Biochemist: The target is a DUF6998 domain-containing protein, or one domain of it: MDRTTELVAQLHAITAELGEIHGRRFTPDGHLVGTLGEVLAASKYGLTLAPPSTKGYDAVDRDGRKVEIKATYGTSVALRASSHQEADDLLVLRLDLRGAPELVYYGPIARVAERPVQSNGQFSVSLSTLRRLRAE

The starting design is a 77-residue minibinder: GLTKEEKKELRKAWEKAAKAKDDDEFEDLMDDVGNLFAIFLLEKGVDDEEEFEKFENAMRKDFMKFVDEKRAELAAQ

Predicted structure:
């Protein structure tokens, strides 16, 4: 387990304990969730993160493929069919305060973006759908 | 379901996303909406993925209706 993964696990343990103690939400939100996803994915899958100003993708793999990275503590992620023509692949992690991140999907973004529901302008896709696409 | 205050916070987040300048900003802001929604449901003990998806789909329908109403309001100016 690398240092990034260790630090994120510590963050999750701290936020979970604070939530228990105070009865209040400490789950990361906002841009922090995206950044956690990016660094965890880059660490685990050997990706090179693009500069923060990069549009259309978050990282590049060892073969030069552009990767869009999404992360959530919930059950869906935002994806517009027309806006991700820059990326080759989509990588989705489900984060969990009490467990290791789950790889939900890592594969061609076109398979997700070209689905009829996404083509009709629907702006999210469920993790259960992504898990099904990955298994195909 | 969601409380009046939670629905108000979600609507506020969706309004911000609806005003996004481009698709990249829109996706970032919609990720924020999704994570806020997930947190509200986790706080209520909703941890079943099917039940989660059901609530999210219902909120998405309300969001699209709200966006259409907002765009119609702006077009009437």

How does it sit?

Structural biologist: The structures and binding outcomes here are all predicted, not measured. The binder's second helix lies across the target from Arg80 and Phe123 to the loop bearing Arg25 and Thr27. Its third helix covers the target's Gly74 and Thr75 and reaches Arg94, Ser128 and Arg131.

Biochemist: Take binder glutamate 27 to valine, in the second helix. The glutamate forms a salt bridge with target Lys70, hydrogen bonds to Ser83 and the Arg80 backbone, and sits near Glu68. Is the mutant a poorer binder?

Structural biologist: No, it is predicted to be far better, and it becomes the parent. The pose shifts, Val27 rests against target Ala78, Leu79 and Arg80, and binder Asp24 and Met30 pick up Arg80 and Ala78, respectively. Nonpolar packing and relief from Glu68's repulsion probably outweigh the lost polar bonds.

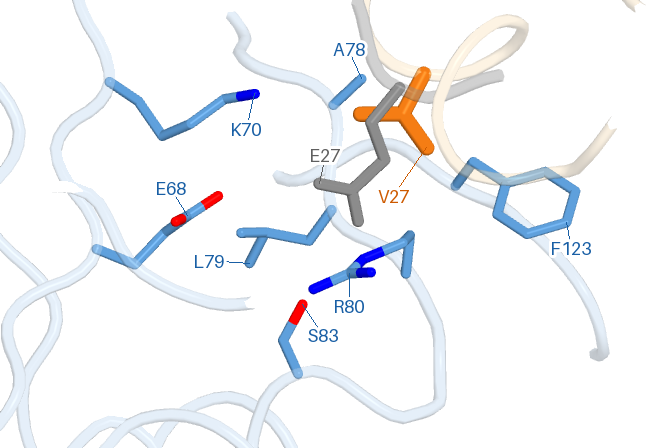
Glutamate 27 to valine, with the old side chain gray, the new one orange, and target residues including Glu68, Ala78 and Arg80 blue. Throughout, dashed lines are the polar contacts of just the one model drawn; a bond that most other predictions lack is treated as absent in the text.

Biochemist: In the binder's third helix, Glu56 lies against target Gly74 and hydrogen bonds to Thr75's side chain and backbone. Is glutamate 56 to lysine bad news for binding?

Structural biologist: Yes, very bad news in the prediction. Lysine bonds to target Ser76 instead. It cannot accept hydrogen bonds as a carboxylate does, which likely costs the hold on that loop.

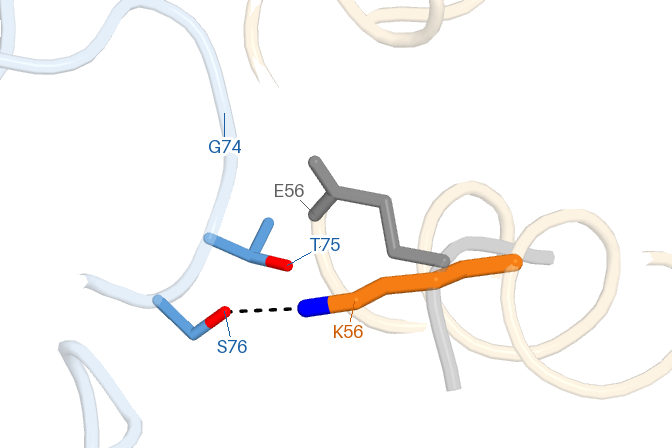
Glutamate 56 to lysine, with target Gly74, Thr75 and Ser76.

Biochemist: Binder Asp31, in the second helix, pairs with target Lys70 and hydrogen bonds to the Ala78 backbone. Where does aspartate 31 to asparagine stand against the parent?

Structural biologist: Level in predicted binding, so aspartate stays. The salt bridge goes while the packing and bond to Ala78 remain, suggesting the charge is dispensable.

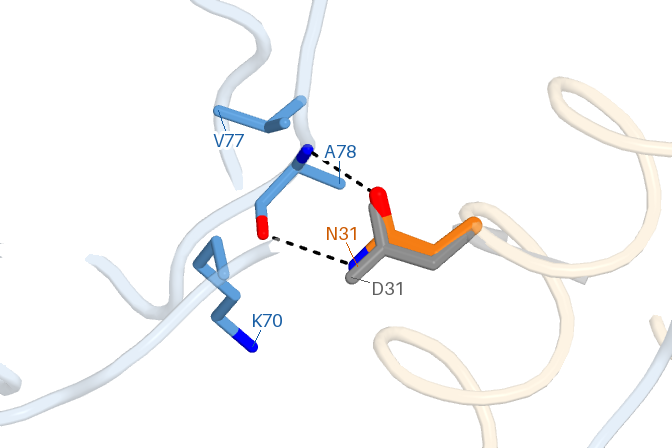
Aspartate 31 to asparagine, with target Lys70, Val77 and Ala78.

Biochemist: Earlier in that helix, Asp24 forms a salt bridge with target Arg80. Does aspartate 24 to glutamate make the binder less effective?

Structural biologist: No, it is modelled as equally effective and is not kept. Glutamate leans on target Lys55 and Arg80 without the bridge. Either acid may suit this positive patch.

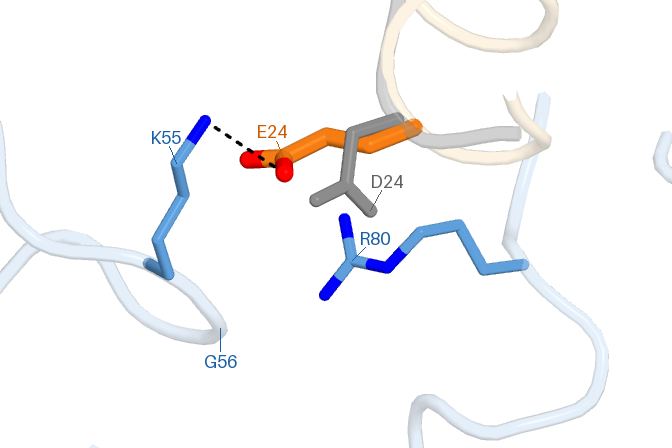
Aspartate 24 to glutamate, with target Lys55 and Arg80.

Biochemist: Binder Leu74, late in the third helix, has no consistent contact with the target. Is leucine 74 to lysine expected to increase affinity?

Structural biologist: No, affinity is expected to stay about the same, and leucine remains. Lysine finds no lasting partner either, presumably because it lies outside the interface.

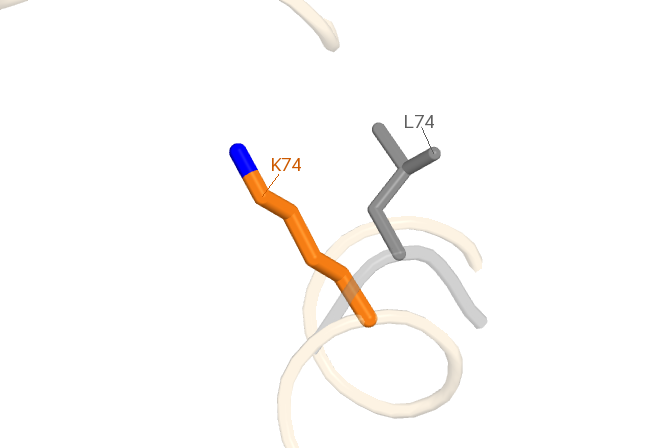
Leucine 74 to lysine, with no target residue close enough to draw.

Biochemist: Glu53, in the same helix, rests on target Thr75. Does glutamate 53 to serine leave the target bound more firmly?

Structural biologist: No, much less firmly, by the prediction. Serine only grazes Thr75, and binder Met30, Ile39 and Glu56 lose packing against target Ala78, Tyr73 and Gly74, respectively. The longer side chain may help seat the whole binder.

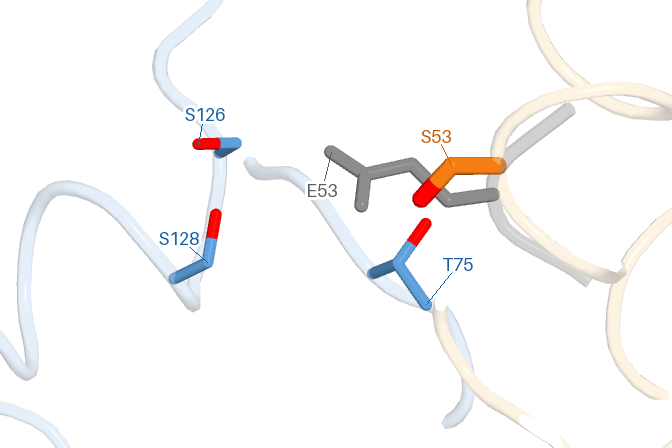
Glutamate 53 to serine, with target Thr75, Ser126 and Ser128.

Biochemist: Binder Glu43, late in the second helix, lies against target Arg25. Does glutamate 43 to aspartate give a poorer binder?

Structural biologist: No, a computed equivalent, so the parent stands. The shorter acid hardly reaches Arg25, while binder Asp23 gains contact with target Gln122. The packing at 43 seems to contribute little.

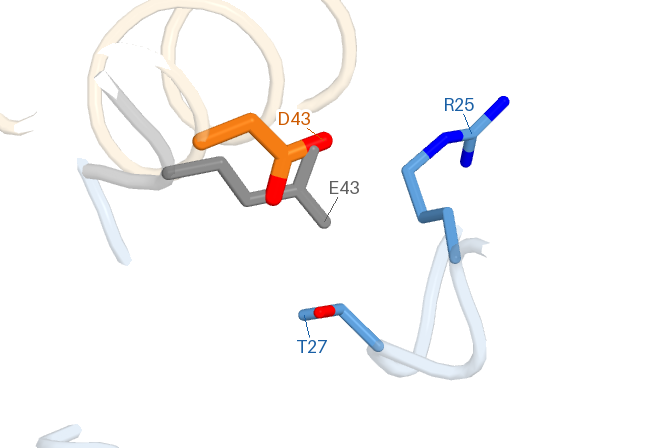
Glutamate 43 to aspartate, with target Arg25 and Thr27.

Biochemist: Binder Glu49, early in the third helix, makes salt bridges with target Arg94 and Arg131. Is glutamate 49 to tyrosine bad news?

Structural biologist: No, it is good news for predicted binding, and Tyr49 joins Val27 in the parent. Tyrosine packs against target Thr75 and Arg94 and hydrogen bonds to Arg131. Its ring probably adds contact surface while its hydroxyl suits the polar surroundings.

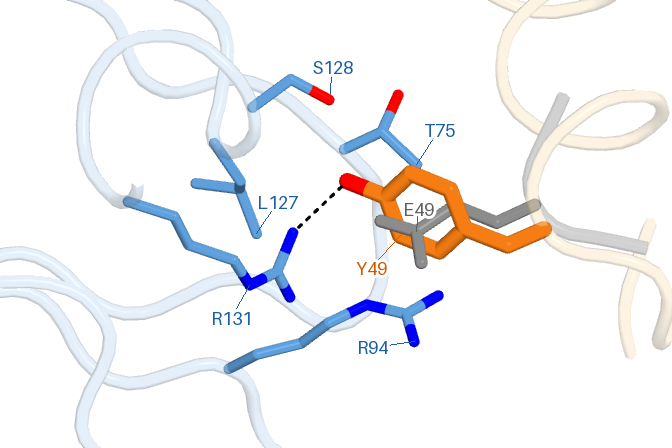
Glutamate 49 to tyrosine, with target Thr75, Arg94 and Arg131.

Biochemist: In this parent, binder Asp31 still engages target Lys70 and Ala78. Where does aspartate 31 to asparagine stand now?

Structural biologist: Level again in the prediction, and again not kept. Asparagine holds Ala78 and gives up Lys70, so a neutral amide appears adequate in both backgrounds.

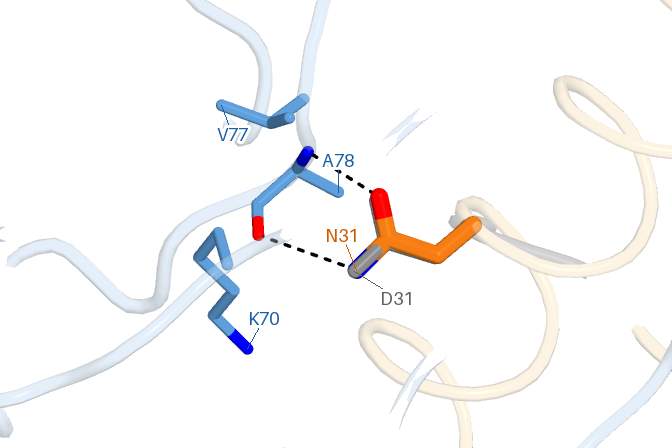
Aspartate 31 to asparagine, beside target Lys70, Val77 and Ala78.

Biochemist: Binder Tyr49 touches target Thr75, Arg94 and Arg131. Does tyrosine 49 to leucine render the binder less effective?

Structural biologist: Yes, far less effective, as modelled. Leucine merely brushes Arg94. Glutamate and tyrosine both reach the arginines with a polar tip, so a hydrophobic side chain alone apparently does not suffice.

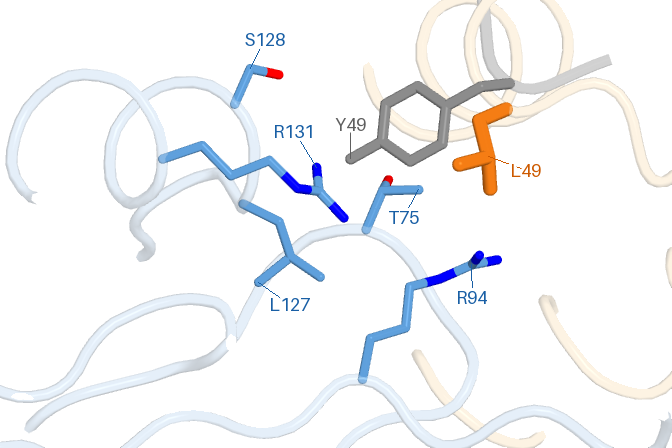
Tyrosine 49 to leucine, with target Thr75, Arg94 and Arg131.

Biochemist: Binder Asn35, midway along the second helix, touches target Val33 and hydrogen bonds to Thr72 and the Tyr73 backbone. Should asparagine 35 to methionine raise affinity?

Structural biologist: No, a large decrease is expected. The mutant cannot be placed reliably on the target, so its contacts are unknown. Methionine is longer and lacks the amide, so it probably cannot replace those bonds.

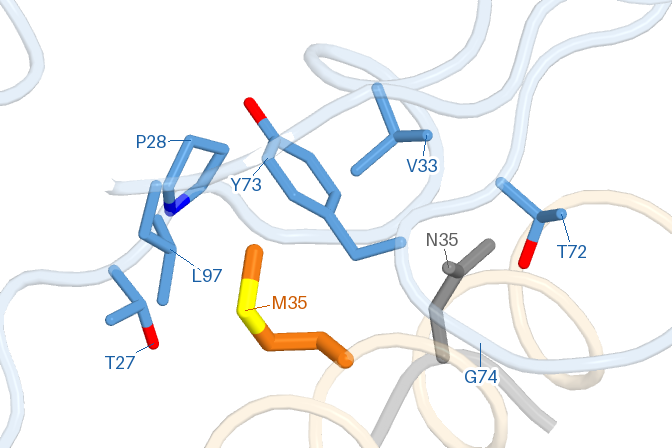
Asparagine 35 to methionine, with target Val33, Thr72 and Tyr73.

Biochemist: Back to binder Glu43, resting on target Arg25. Does glutamate 43 to asparagine hold the target more firmly?

Structural biologist: No, about as firmly in the model, and glutamate stays. Asparagine skims target Arg25 and Leu97, suggesting that a negative charge is unnecessary here.

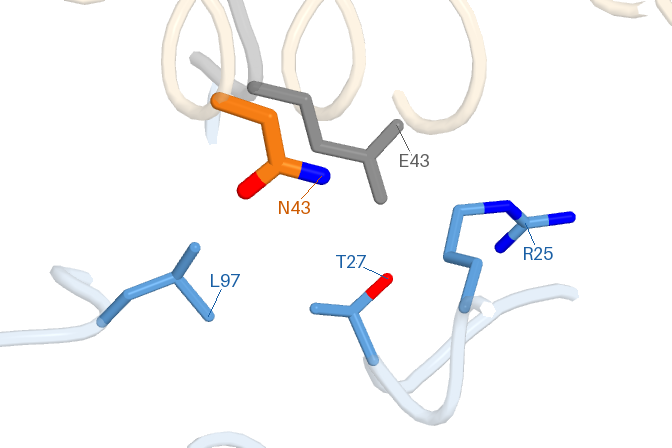
Glutamate 43 to asparagine, with target Arg25, Thr27 and Leu97.

Biochemist: And glutamate 43 to phenylalanine, at that same contact with target Arg25? Is that a poorer binder?

Structural biologist: No, it is predicted to be equivalent and is not carried forward. The ring lies against target Arg25 and Thr27 without evident benefit. This position seems tolerant of size as well as charge.

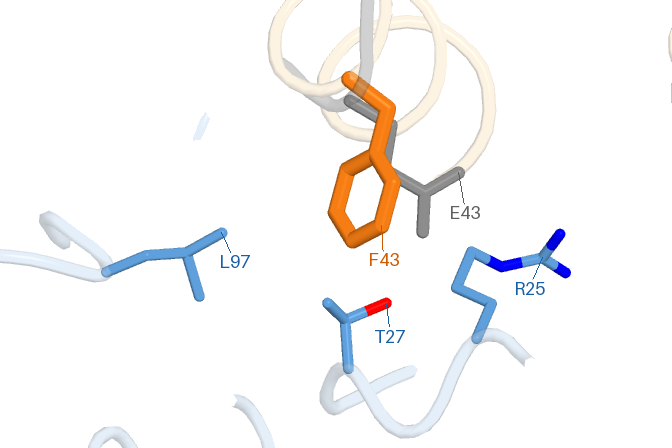
Glutamate 43 to phenylalanine, with target Arg25, Thr27 and Leu97.

Biochemist: Binder Asn35 still bonds to target Thr72 and Tyr73. Is asparagine 35 to threonine bad news?

Structural biologist: Yes, predicted binding falls. Threonine loses those bonds and only lightly meets target Pro28 and Val33. New links from binder Asp32 to target Gly30, and from binder Glu43 to target Arg25, do not compensate. Taken with methionine, this suggests the site needs asparagine's particular reach and bonding geometry.

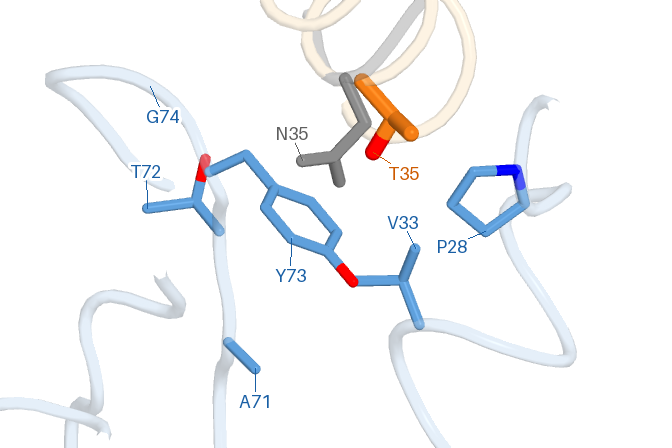
Asparagine 35 to threonine, with target Pro28, Val33, Thr72 and Tyr73.

Biochemist: Next door, binder Leu36 just grazes target Arg25. Where does leucine 36 to proline stand?

Structural biologist: Behind the parent in computed binding. Proline grazes Arg25 too, but other contacts rearrange, and binder Asp31 loses its bond to the target's Ala78 backbone. Proline lacks a backbone amide hydrogen and likely distorts the second helix.

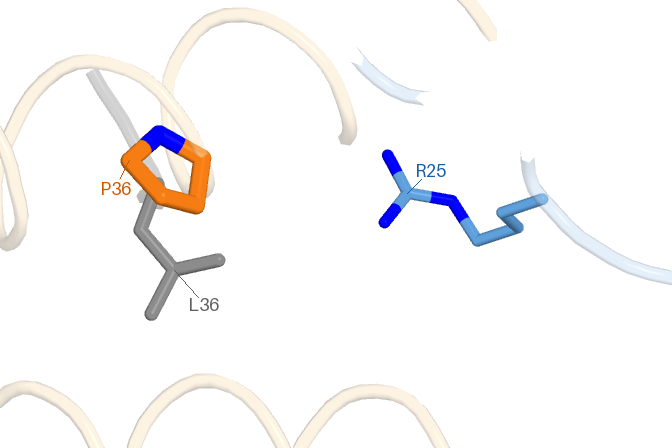
Leucine 36 to proline, with target Arg25.

Biochemist: Binder Phe52, in the third helix, sits against target Thr75. Does phenylalanine 52 to methionine make the binder less effective?

Structural biologist: No, it is predicted to be more effective, and the change is kept. Methionine makes only glancing contact with target Tyr73, Gly74, Thr75 and Arg94, which hardly explains the gain. Its flexibility may let neighbours settle: binder Tyr49 trades its bond to target Arg131 for bonds to Ser128, and binder Arg60 bonds to target Ser124.

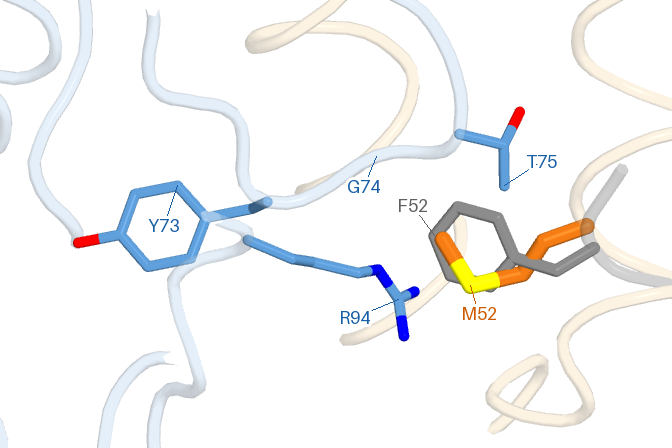
Phenylalanine 52 to methionine, with target Tyr73, Gly74, Thr75 and Arg94.

Biochemist: Which design ranks highest overall?

Structural biologist: The one carrying Val27, Tyr49 and Met52. Its interface is modelled with confidence, and it is predicted to bind far better than the start: GLTKEEKKELRKAWEKAAKAKDDDEFVDLMDDVGNLFAIFLLEKGVDDYEEMEKFENAMRKDFMKFVDEKRAELAAQ

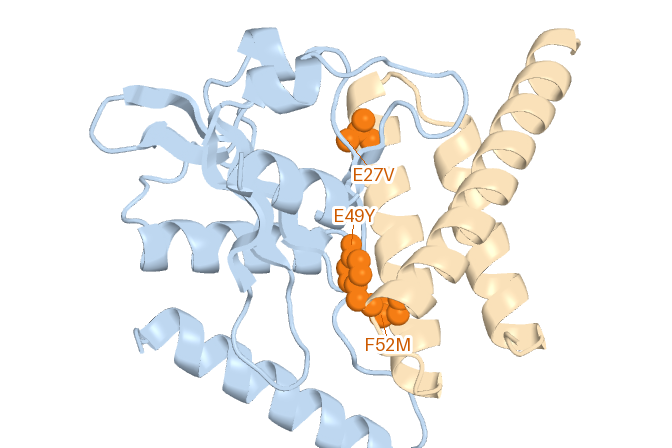
The final complex, with the target pale blue, the binder pale orange and the side chains that differ from the start as orange spheres.

Biochemist: So what does this target want from a binder?

Structural biologist: On the binder's second helix, the predictions favor a compact nonpolar residue at 27, against target Ala78 to Arg80, and asparagine at 35, bonding to target Thr72 and Tyr73. On the third, they favor tyrosine's ring and polar tip at 49, flexible methionine at 52, and glutamates at 53 and 56 around target Thr75. Binder positions 24, 31, 43 and 74 tolerate the changes tried. The predictions argue against an acid at 27, replacing the amide at 35, proline at 36, leucine at 49, shortening 53 to serine, and reversing the charge at 56.